A lysine projecting from a helix marks this site on a putative DNA repair protein from Escherichia coli. An arginine stands one turn away, and the target's two final leucines lie nearby.

Target sequence: MNRTEVHPREVIKRALYHNAAAVVLAHNHPSGEVTPSKADRLITERLVQALGLVDIRVPDHLIVGGSQVFSFAEHGLL

Starting antibody Fv: VH: QVQLVQSGAEVKKPGASVKVSCKAFGYTFTDHAIHWVRQAPGQGLEWVGWINPLTGSTNYAQKFQGRVTMTRDTSISTAYMELSRLRSDDTAVYYCAREVAGFARFTIWGQGTMVTVSS VL: DIQMTQSPSSVSASVGDRVTIACRASESIRDFLNWYQQRPGKAPQLLIYAADLLESGVPSRFSGSGSGTDFTLTINSLQPEDFATYYCQQTFSSPDTFGGGTKLEIK

Here is the predicted structure of the unmutated complex.
């Protein structure tokens, strides 16, 4: 199942609207496979860079599929 | 500029411990995991583990479990690796490296710290 | 642990040559593979990540390919600064593991 395209500008706008100092990213894989795709890893890097420019931390990115959860931070990807 | 600066070379006897420091410059220390990689003279690279500087969470290669402790001090942007009960085959250059979010790739490396274990 | 096997262990080549270095994983690591260059007395430097993505600032004569278990680093038109040791690294499963290295020497 392909995920919706993520736009860093919109993530930044929402985080700033809520005065967030940190954001945990999350999305689901309806297939149940939680290993991140290359696209997932690319957007994670892009979002961390973009949020960092406005001093917003990203302590984790979680991929949820059924009863499984993949944490980027726990796997050394953050 | 972004860099990692490590503590100086160490000479230790078998059974001792060593603590290597890795000070980060030019970026927000808590935003990137720090990995430790060692290289015995004339040999390849061996991964030791990582620390998440924000949370203090660690992950160690099983080979080092029980002998390695990774810590950090966020107030001085410094990561530490301590290796105990040293043996002669722990003689190596120990590198710290910063990973980049999304991919576990090491874009910034410290200069390395030579640890020599000899009787 | 996932074992990474590099071949050849060394290769002699001339400036201008095309060189190919192989890396094989003991089980599928999908595209979780990086390539590093290490010059004598220096820390490694990242060349390629995610099997085929070129790190910023790395010359385009370097390229990576492969997925699953078989991976290749290719250097087109070898330059004098390319004489170094090259390592692959898998990041699919803990512990991270490196290949044994391929030493590229001037002929």
């Amino acid at each position: 199942m392909n995920r919706t395209e993520v736009h860093p500008r919109e993530v930044i706008k929402r985080a700033l609207y809520h005065n967030a100092a940190a954001v945990v990213l999350a999305h689901n894989h309806p297939s149940g496979e939680v290993t991140p795709s290359k696209a997932d890893r690319l957007i994670t890097e892009r979002l961390v860079q973009a949020l960092g420019l406005v001093d917003i931390r990203v302590p984790d990115h979680l991929i949820v599929g059924g009863s499984q959860v993949f944490s980027f931070a726990e796997h050394g990807l953050l | 500029q972004v860099q990692l600066v490590q503590s100086g070379a160490e000479v230790k006897k078998p059974g001792a411990s060593v603590k290597v420091s890795c000070k980060a410059f030019g970026y927000t220390f808590t935003d990137h995991a720090i990995h430790w990689v060692r290289q015995a003279p004339g040999q390849g690279l061996e991964w030791v583990g990582w620390i998440n500087p924000l949370t203090g969470s660690t992950n160690y290669a099983q080979k080092f479990q029980g002998r390695v402790t990774m810590t950090r001090d966020t107030s001085i942007s410094t990561a530490y690796m301590e290796l105990s009960r040293l043996r002669s085959d722990d003689t190596a250059v120990y590198y710290c490296a910063r990973e980049v979010a999304g991919f576990a790739r090491f874009t910034i490396w410290g200069q390395g710290t030579m640890v020599t274990v000899s009787s | 642990d996932i074992q990474m096997t590099q071949s050849p262990s060394s290769v002699s080549a001339s400036v201008g040559d095309r060189v190919t270095i192989a890396c094989r994983a003991s089980e599928s690591i999908r595209d979780f593979l990086n390539w590093y260059q290490q010059r004598p007395g220096k820390a490694p430097q990242l060349l390629i990540y995610a099997a085929d993505l070129l790190e910023s600032g790395v010359p385009s004569r370097f390229s990576g390919s492969g997925s699953g278990t078989d991976f290749t680093l290719t250097i087109n038109s070898l330059q004098p600064e390319d004489f170094a040791t090259y390592y692959c690294q898998q990041t699919f499963s803990s512990p991270d593991t490196f290949g044994g290295g391929t030493k590229l020497e001037i002929k």

All structures and binding outcomes here are computed, not measured. H: and L: mark the antibody's heavy and light chains, each numbered sequentially, and unprefixed residues belong to the target. Each trial modifies the best design so far, called the reference.

## Trial 1: CDR-H3

Is H:Phe103Glu + H:Ala104Met an upgrade over the starting design? No, it is a large predicted downgrade. H:Phe103 originally rests against Lys38, Arg41 and Leu42, while H:Ala104 grazes Gly76 and Leu77. The variant cannot be placed reliably, and neither replacement can be blamed alone.

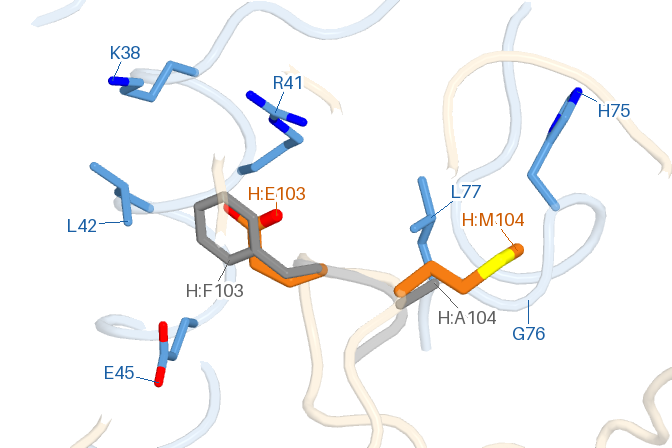
H:Phe103Glu + H:Ala104Met near Lys38, Arg41, Leu42 and Leu77, with old side chains gray, new ones orange and target residues blue. Throughout, dashed lines are the polar contacts of just the one model drawn; a bond that most other predictions lack is treated as absent in the text.

## Trial 2: CDR-L1

How does L:Phe32Trp affect binding? Predicted binding is about unchanged, so the reference stays. The larger ring keeps Thr35, Pro36 and Arg41 and also reaches Leu77. Packing on Pro59, Glu45 and Lys38 is lost elsewhere, perhaps offsetting that gain.

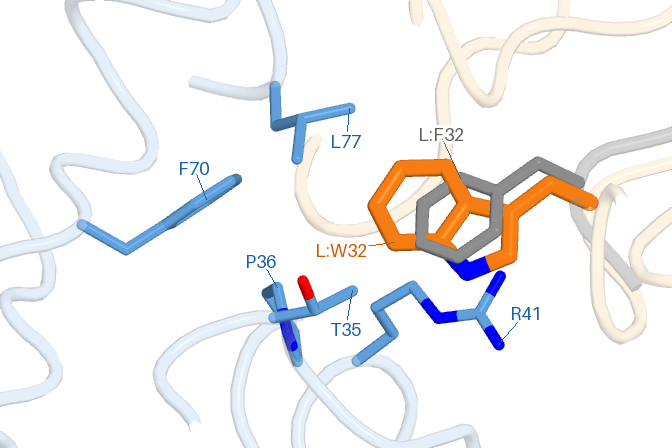
L:Phe32Trp beside Thr35, Pro36, Arg41 and Leu77.

## Trial 3: CDR-H1 and CDR-H2

In which direction does H:Ala33Asn + H:Leu54Tyr push binding? Sharply upward in the prediction, making this the reference. Where alanine only brushes Leu78, H:Asn33 hydrogen-bonds to its backbone. H:Tyr54 trades leucine's Pro59 contact for packing and a hydrogen bond with Arg57, a natural partner for a hydroxyl-bearing ring. Either replacement, or both, could supply the gain.

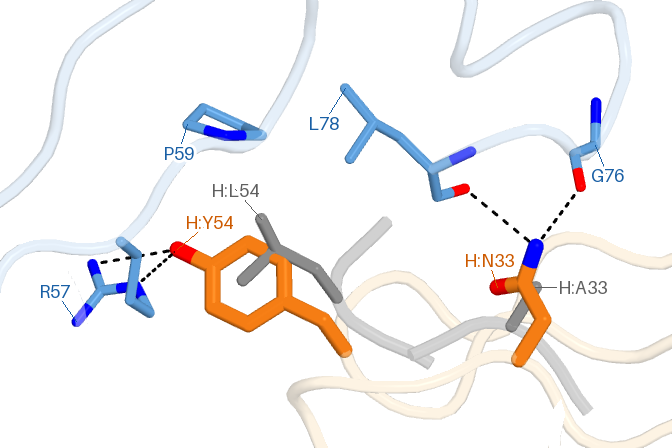
H:Ala33Asn + H:Leu54Tyr with Arg57, Pro59, Gly76 and Leu78.

## Trial 4: CDR-H1 and CDR-L1

Would H:Asn33Arg + L:Asp31Trp be preferred over the reference? No, the reference is predicted to bind far better. The variant has no dependable pose. Losing asparagine's bond to Leu78, losing aspartate's salt bridges to Lys38 and Arg41, or adding bulk could each contribute.

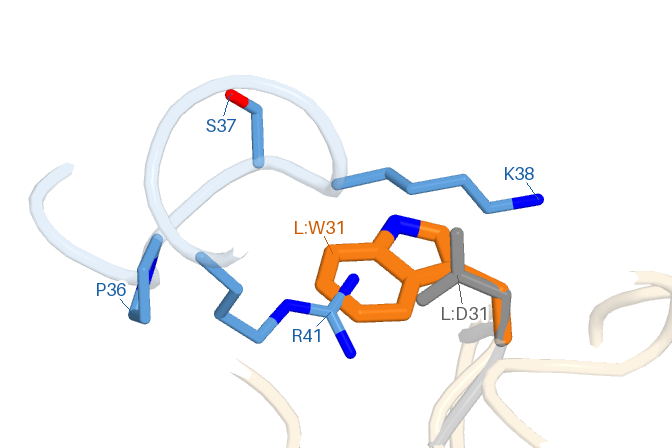
L:Asp31Trp laid onto the reference pose, near Pro36, Lys38 and Arg41.

## Trial 5: CDR-L1

Is L:Phe32Gln an upgrade for binding? No, it is a steep computed downgrade. Phenylalanine covers Thr35, Pro36 and Arg41, and a flexible, polar glutamine probably substitutes poorly for that flat face. No trustworthy structure emerges to confirm this.

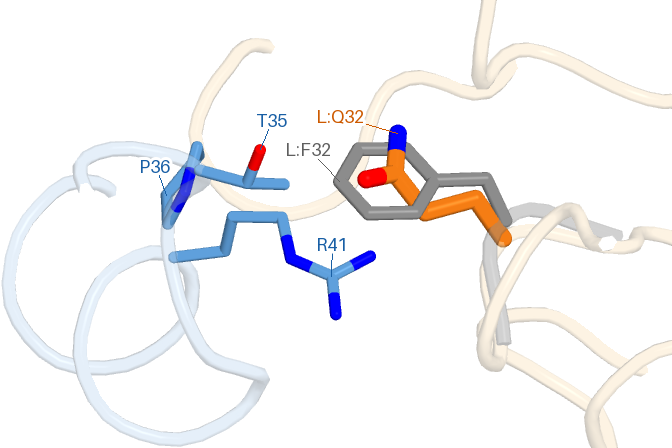
L:Phe32Gln overlaid on the reference pose, beside Thr35, Pro36 and Arg41.

## Trial 6: CDR-H3

What is the binding outcome of H:Phe103Gln? Modelled binding is essentially unchanged, and phenylalanine stays. Glutamine still leans on Arg41 and exchanges Leu42 for Glu45, while L:Leu53 picks up Leu42. L:Asp31 goes from salt-bridging Lys38 to packing against it. A ring seems dispensable at H:103.

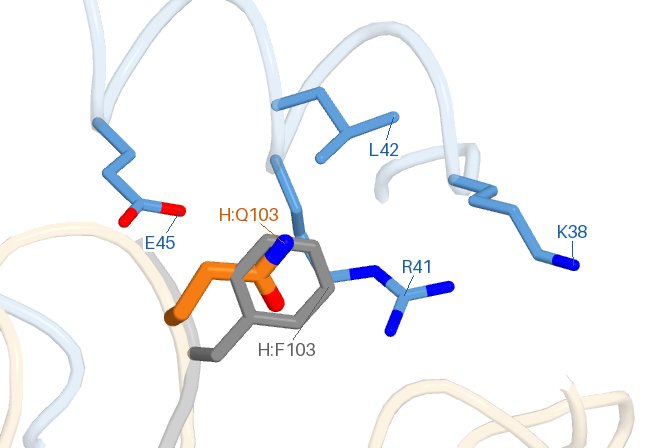
H:Phe103Gln among Lys38, Arg41, Leu42 and Glu45.

## Trial 7: CDR-L2

Which way does L:Asp52Thr move binding? Downward, as computed, so aspartate stays. Its salt bridge with Lys38 becomes a hydrogen bond from neutral threonine, suggesting that the negative charge itself matters beside this lysine.

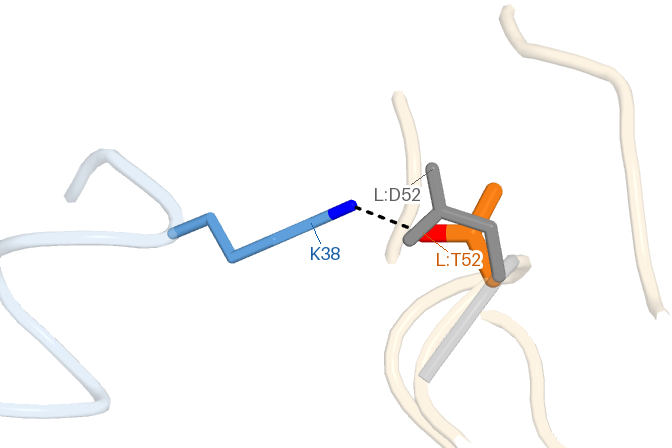
L:Asp52Thr facing Lys38.

## Trial 8: CDR-H3

Would H:Ala104Ile be preferred for engaging the target? Yes, it is predicted to bind better and becomes the reference. Alanine hardly reaches Leu77, whereas isoleucine settles against both Gly76 and Leu77, plausibly filling spare room with its branched hydrocarbon. L:Asp31 also gains packing on Lys38, and L:Leu53 on Leu42.

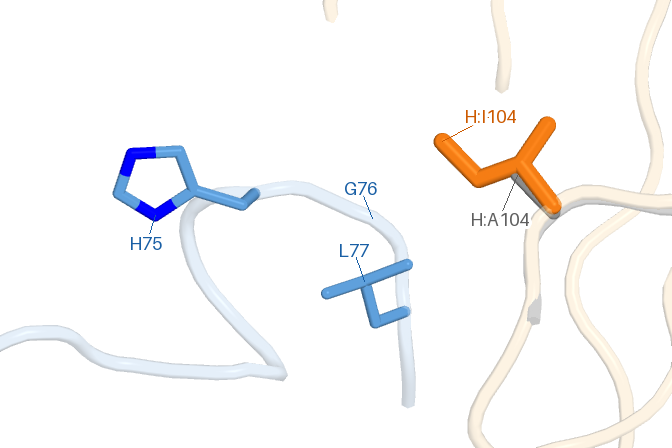
H:Ala104Ile next to His75, Gly76 and Leu77.

## Trial 9: CDR-H3

Is H:Val100Ser an upgrade over the reference? No, the prediction is a sideways move, and valine stays. Valine lies against Glu45, while serine only skims Glu45 and Leu77. That nonpolar contact with a charged residue apparently adds little.

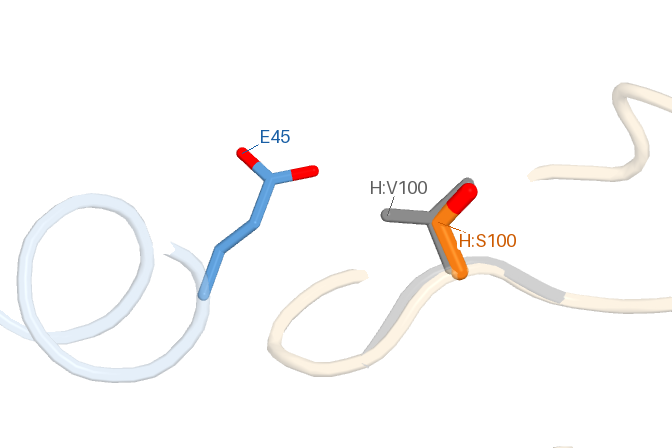
H:Val100Ser near Glu45.

## Trial 10: CDR-H3 and CDR-L1

How does binding fare with H:Glu99Ser + L:Phe32Trp? Predicted binding improves, and both replacements carry forward. Tryptophan adds Pro36 and Leu77 to the ring's current contacts, Thr35 and Arg41. H:Glu99 only grazes the target's last three residues, and serine just Gly76. Tryptophan alone makes little difference in trial 2, so removing a poorly paired charge may help, but the reference has since changed and the credit remains uncertain.

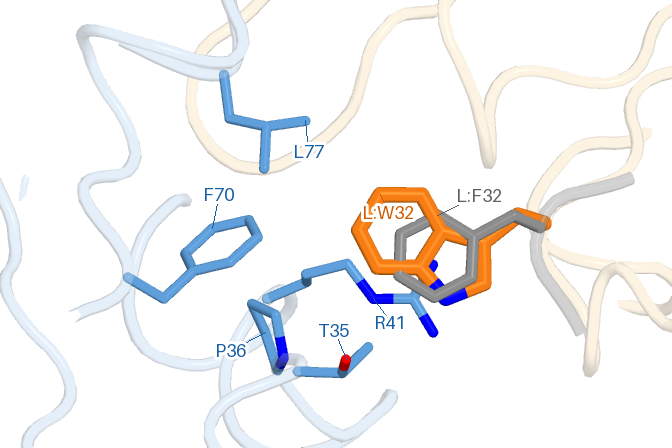
L:Phe32Trp with Thr35, Pro36, Arg41 and Leu77.

## Trial 11: CDR-H3

In which direction does H:Gly102Glu push binding? Far downward in the model, so glycine stays. Glycine makes a backbone-to-backbone hydrogen bond with Leu77. Glutamate loses it and presses against Arg41, Thr44, Glu45, Phe72 and Leu78, while H:Ala101 loses Val48. Despite a new hydrogen bond to the Glu45 backbone, crowding and repulsion from that residue's charge probably dominate.

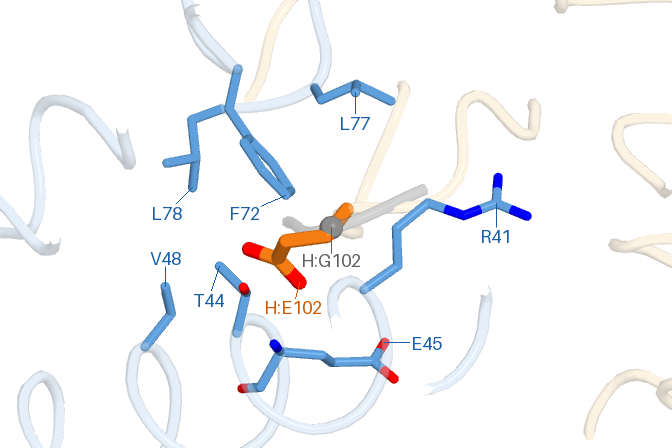
H:Gly102Glu amid Arg41, Glu45, Phe72, Leu77 and Leu78.

## Trial 12: CDR-H2 and CDR-L2

Would H:Trp50His + L:Ala50Trp be preferred over the reference? No, the reference is expected to bind much better. There, H:Trp50 covers Gly76 and the L:Ala50 backbone hydrogen-bonds to Lys38. The variant's placement is uncertain, so reduced cover on Gly76 and crowding near Lys38 are only possible causes.

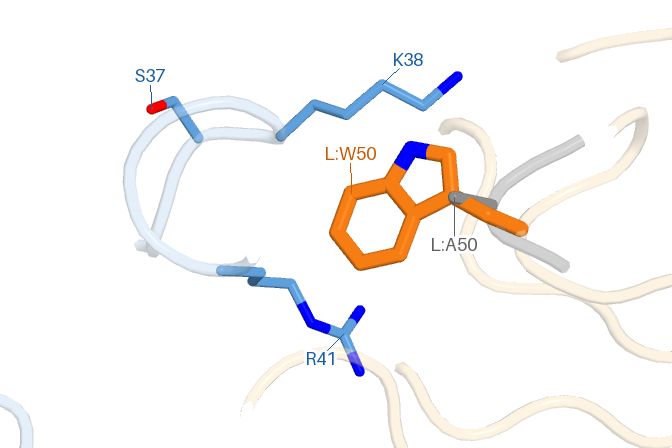
L:Ala50Trp near Ser37, Lys38 and Arg41.

## Trial 13: CDR-H1 and CDR-H3

Is H:Asn33Tyr + H:Ile104Leu an upgrade? No, it is a computed sideways move, and the reference stands. Asparagine's hydrogen bonds to the Gly76 and Leu78 backbones give way to tyrosine packing there and bonding to the Ala73 backbone. Leucine meets Gly76 and Leu77 more lightly than isoleucine does. Gains and losses may cancel.

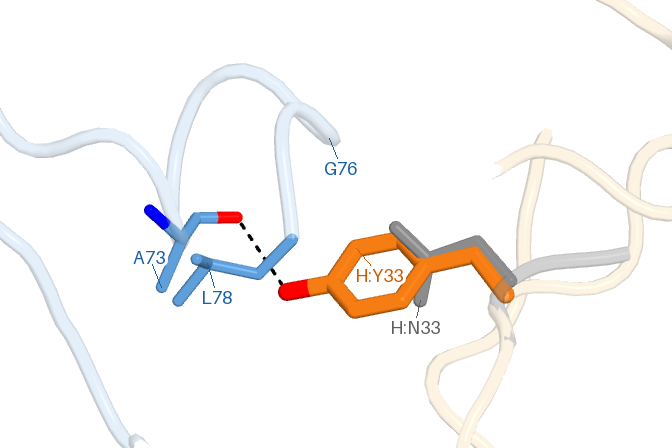
H:Asn33Tyr beside Ala73, Gly76 and Leu78.

## Trial 14: CDR-H2 and CDR-H3

What does H:Tyr54Leu + H:Ala101Gly do to binding? It impairs predicted binding and is dropped. Leucine scarcely meets Arg57 and cannot make tyrosine's hydrogen bond, while glycine lacks the methyl group that alanine offers Val48. Either loss could matter.

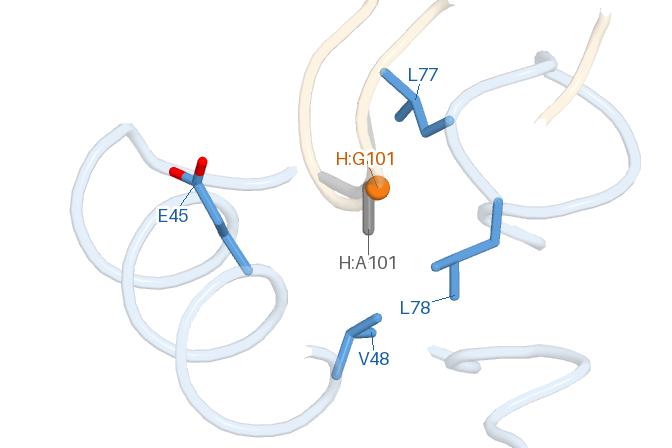
H:Ala101Gly near Glu45, Val48, Leu77 and Leu78.

## Trial 15: CDR-L1

Which way does L:Trp32Glu push binding? Downward, by prediction, so tryptophan stays. Glutamate forms a salt bridge with Arg41 but gives up Thr35, Pro36 and Leu77. L:Arg30 also loses its bridge to Glu33 and sits near the like-charged Arg41. The new ion pair seems too little compensation.

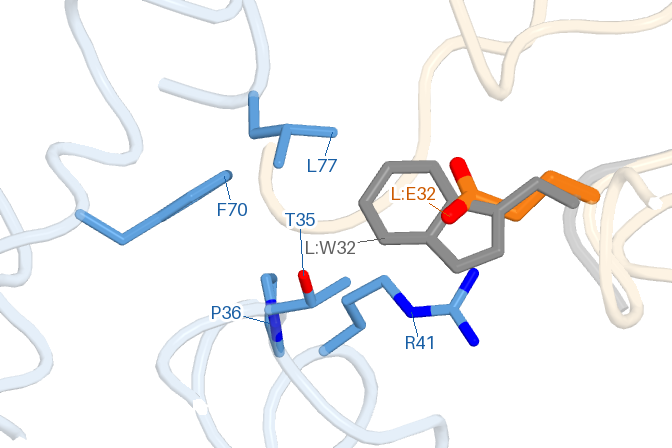
L:Trp32Glu among Thr35, Pro36, Arg41 and Leu77.

## Trial 16: CDR-H2 and CDR-H3

Would H:Trp50Leu + H:Gly102Glu be preferred for engaging the target? No, modelled binding strongly favors the reference. The pair alters residues that hold Gly76 and Leu77, and no credible pose results. Trial 11 suggests glutamate alone could explain this, leaving leucine's effect unknown.

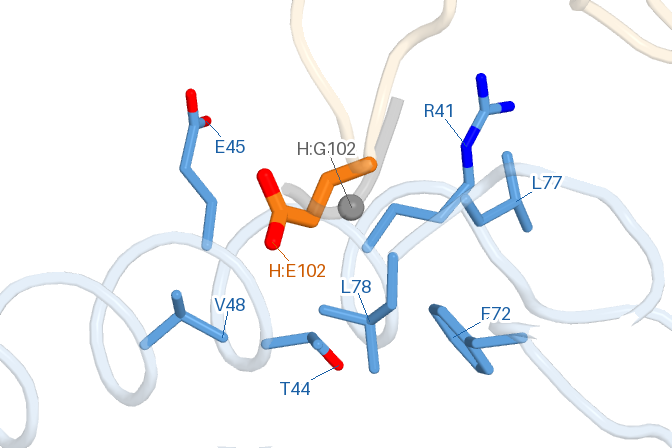
H:Gly102Glu with Arg41, Glu45, Phe72 and Leu77.

## Trial 17: CDR-L1

Is L:Arg30Ser + L:Trp32Tyr an upgrade over the reference? No, it is predicted to be a sideways move and is not kept. Serine loses arginine's Glu33 salt bridge and Thr35 contact. Tyrosine retains Thr35 and Arg41, loses Leu77, and swaps packing on Pro36 for a hydrogen bond to its backbone. The bridge may be dispensable, or tyrosine may compensate.

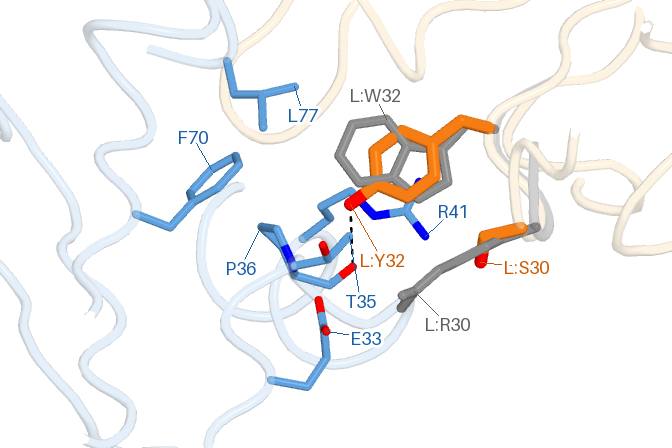
L:Arg30Ser + L:Trp32Tyr near Glu33, Thr35, Pro36 and Arg41.

## What the predictions favor

The best design is that of trial 10, predicted to bind far better than the start. It carries H:Ala33Asn + H:Leu54Tyr + H:Glu99Ser + H:Ala104Ile + L:Phe32Trp.

Final sequence: VH: QVQLVQSGAEVKKPGASVKVSCKAFGYTFTDHNIHWVRQAPGQGLEWVGWINPYTGSTNYAQKFQGRVTMTRDTSISTAYMELSRLRSDDTAVYYCARSVAGFIRFTIWGQGTMVTVSS VL: DIQMTQSPSSVSASVGDRVTIACRASESIRDWLNWYQQRPGKAPQLLIYAADLLESGVPSRFSGSGSGTDFTLTINSLQPEDFATYYCQQTFSSPDTFGGGTKLEIK

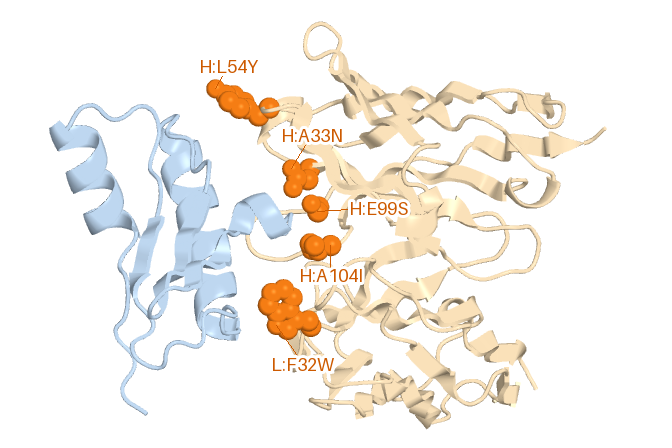
The whole final complex, with the target pale blue, the binder pale orange and side chains that differ from the start as orange spheres.

Along the target's tail, Gly76 to Leu78, the predictions favor glycine at H:102 for a close backbone approach and isoleucine at H:104 for nonpolar packing. A hydrogen-bonding side chain at H:33 and tyrosine at H:54, facing Arg57, are favored as a pair. H:Trp50 and H:Ala101 add packing, though neither is tested alone.

Around Lys38 and Arg41, the predictions favor negative charge at L:52, probably also at L:31, and an aromatic ring at L:32. There is some freedom at H:100, which accepts serine, and H:103, which accepts glutamine.

The clearest things to avoid are glutamate at H:102, glutamine or glutamate in place of the L:32 ring, and loss of the L:52 charge. Tryptophan at L:31 or L:50, arginine at H:33 and glutamate at H:103 are also suspect, but only on the evidence of paired replacements.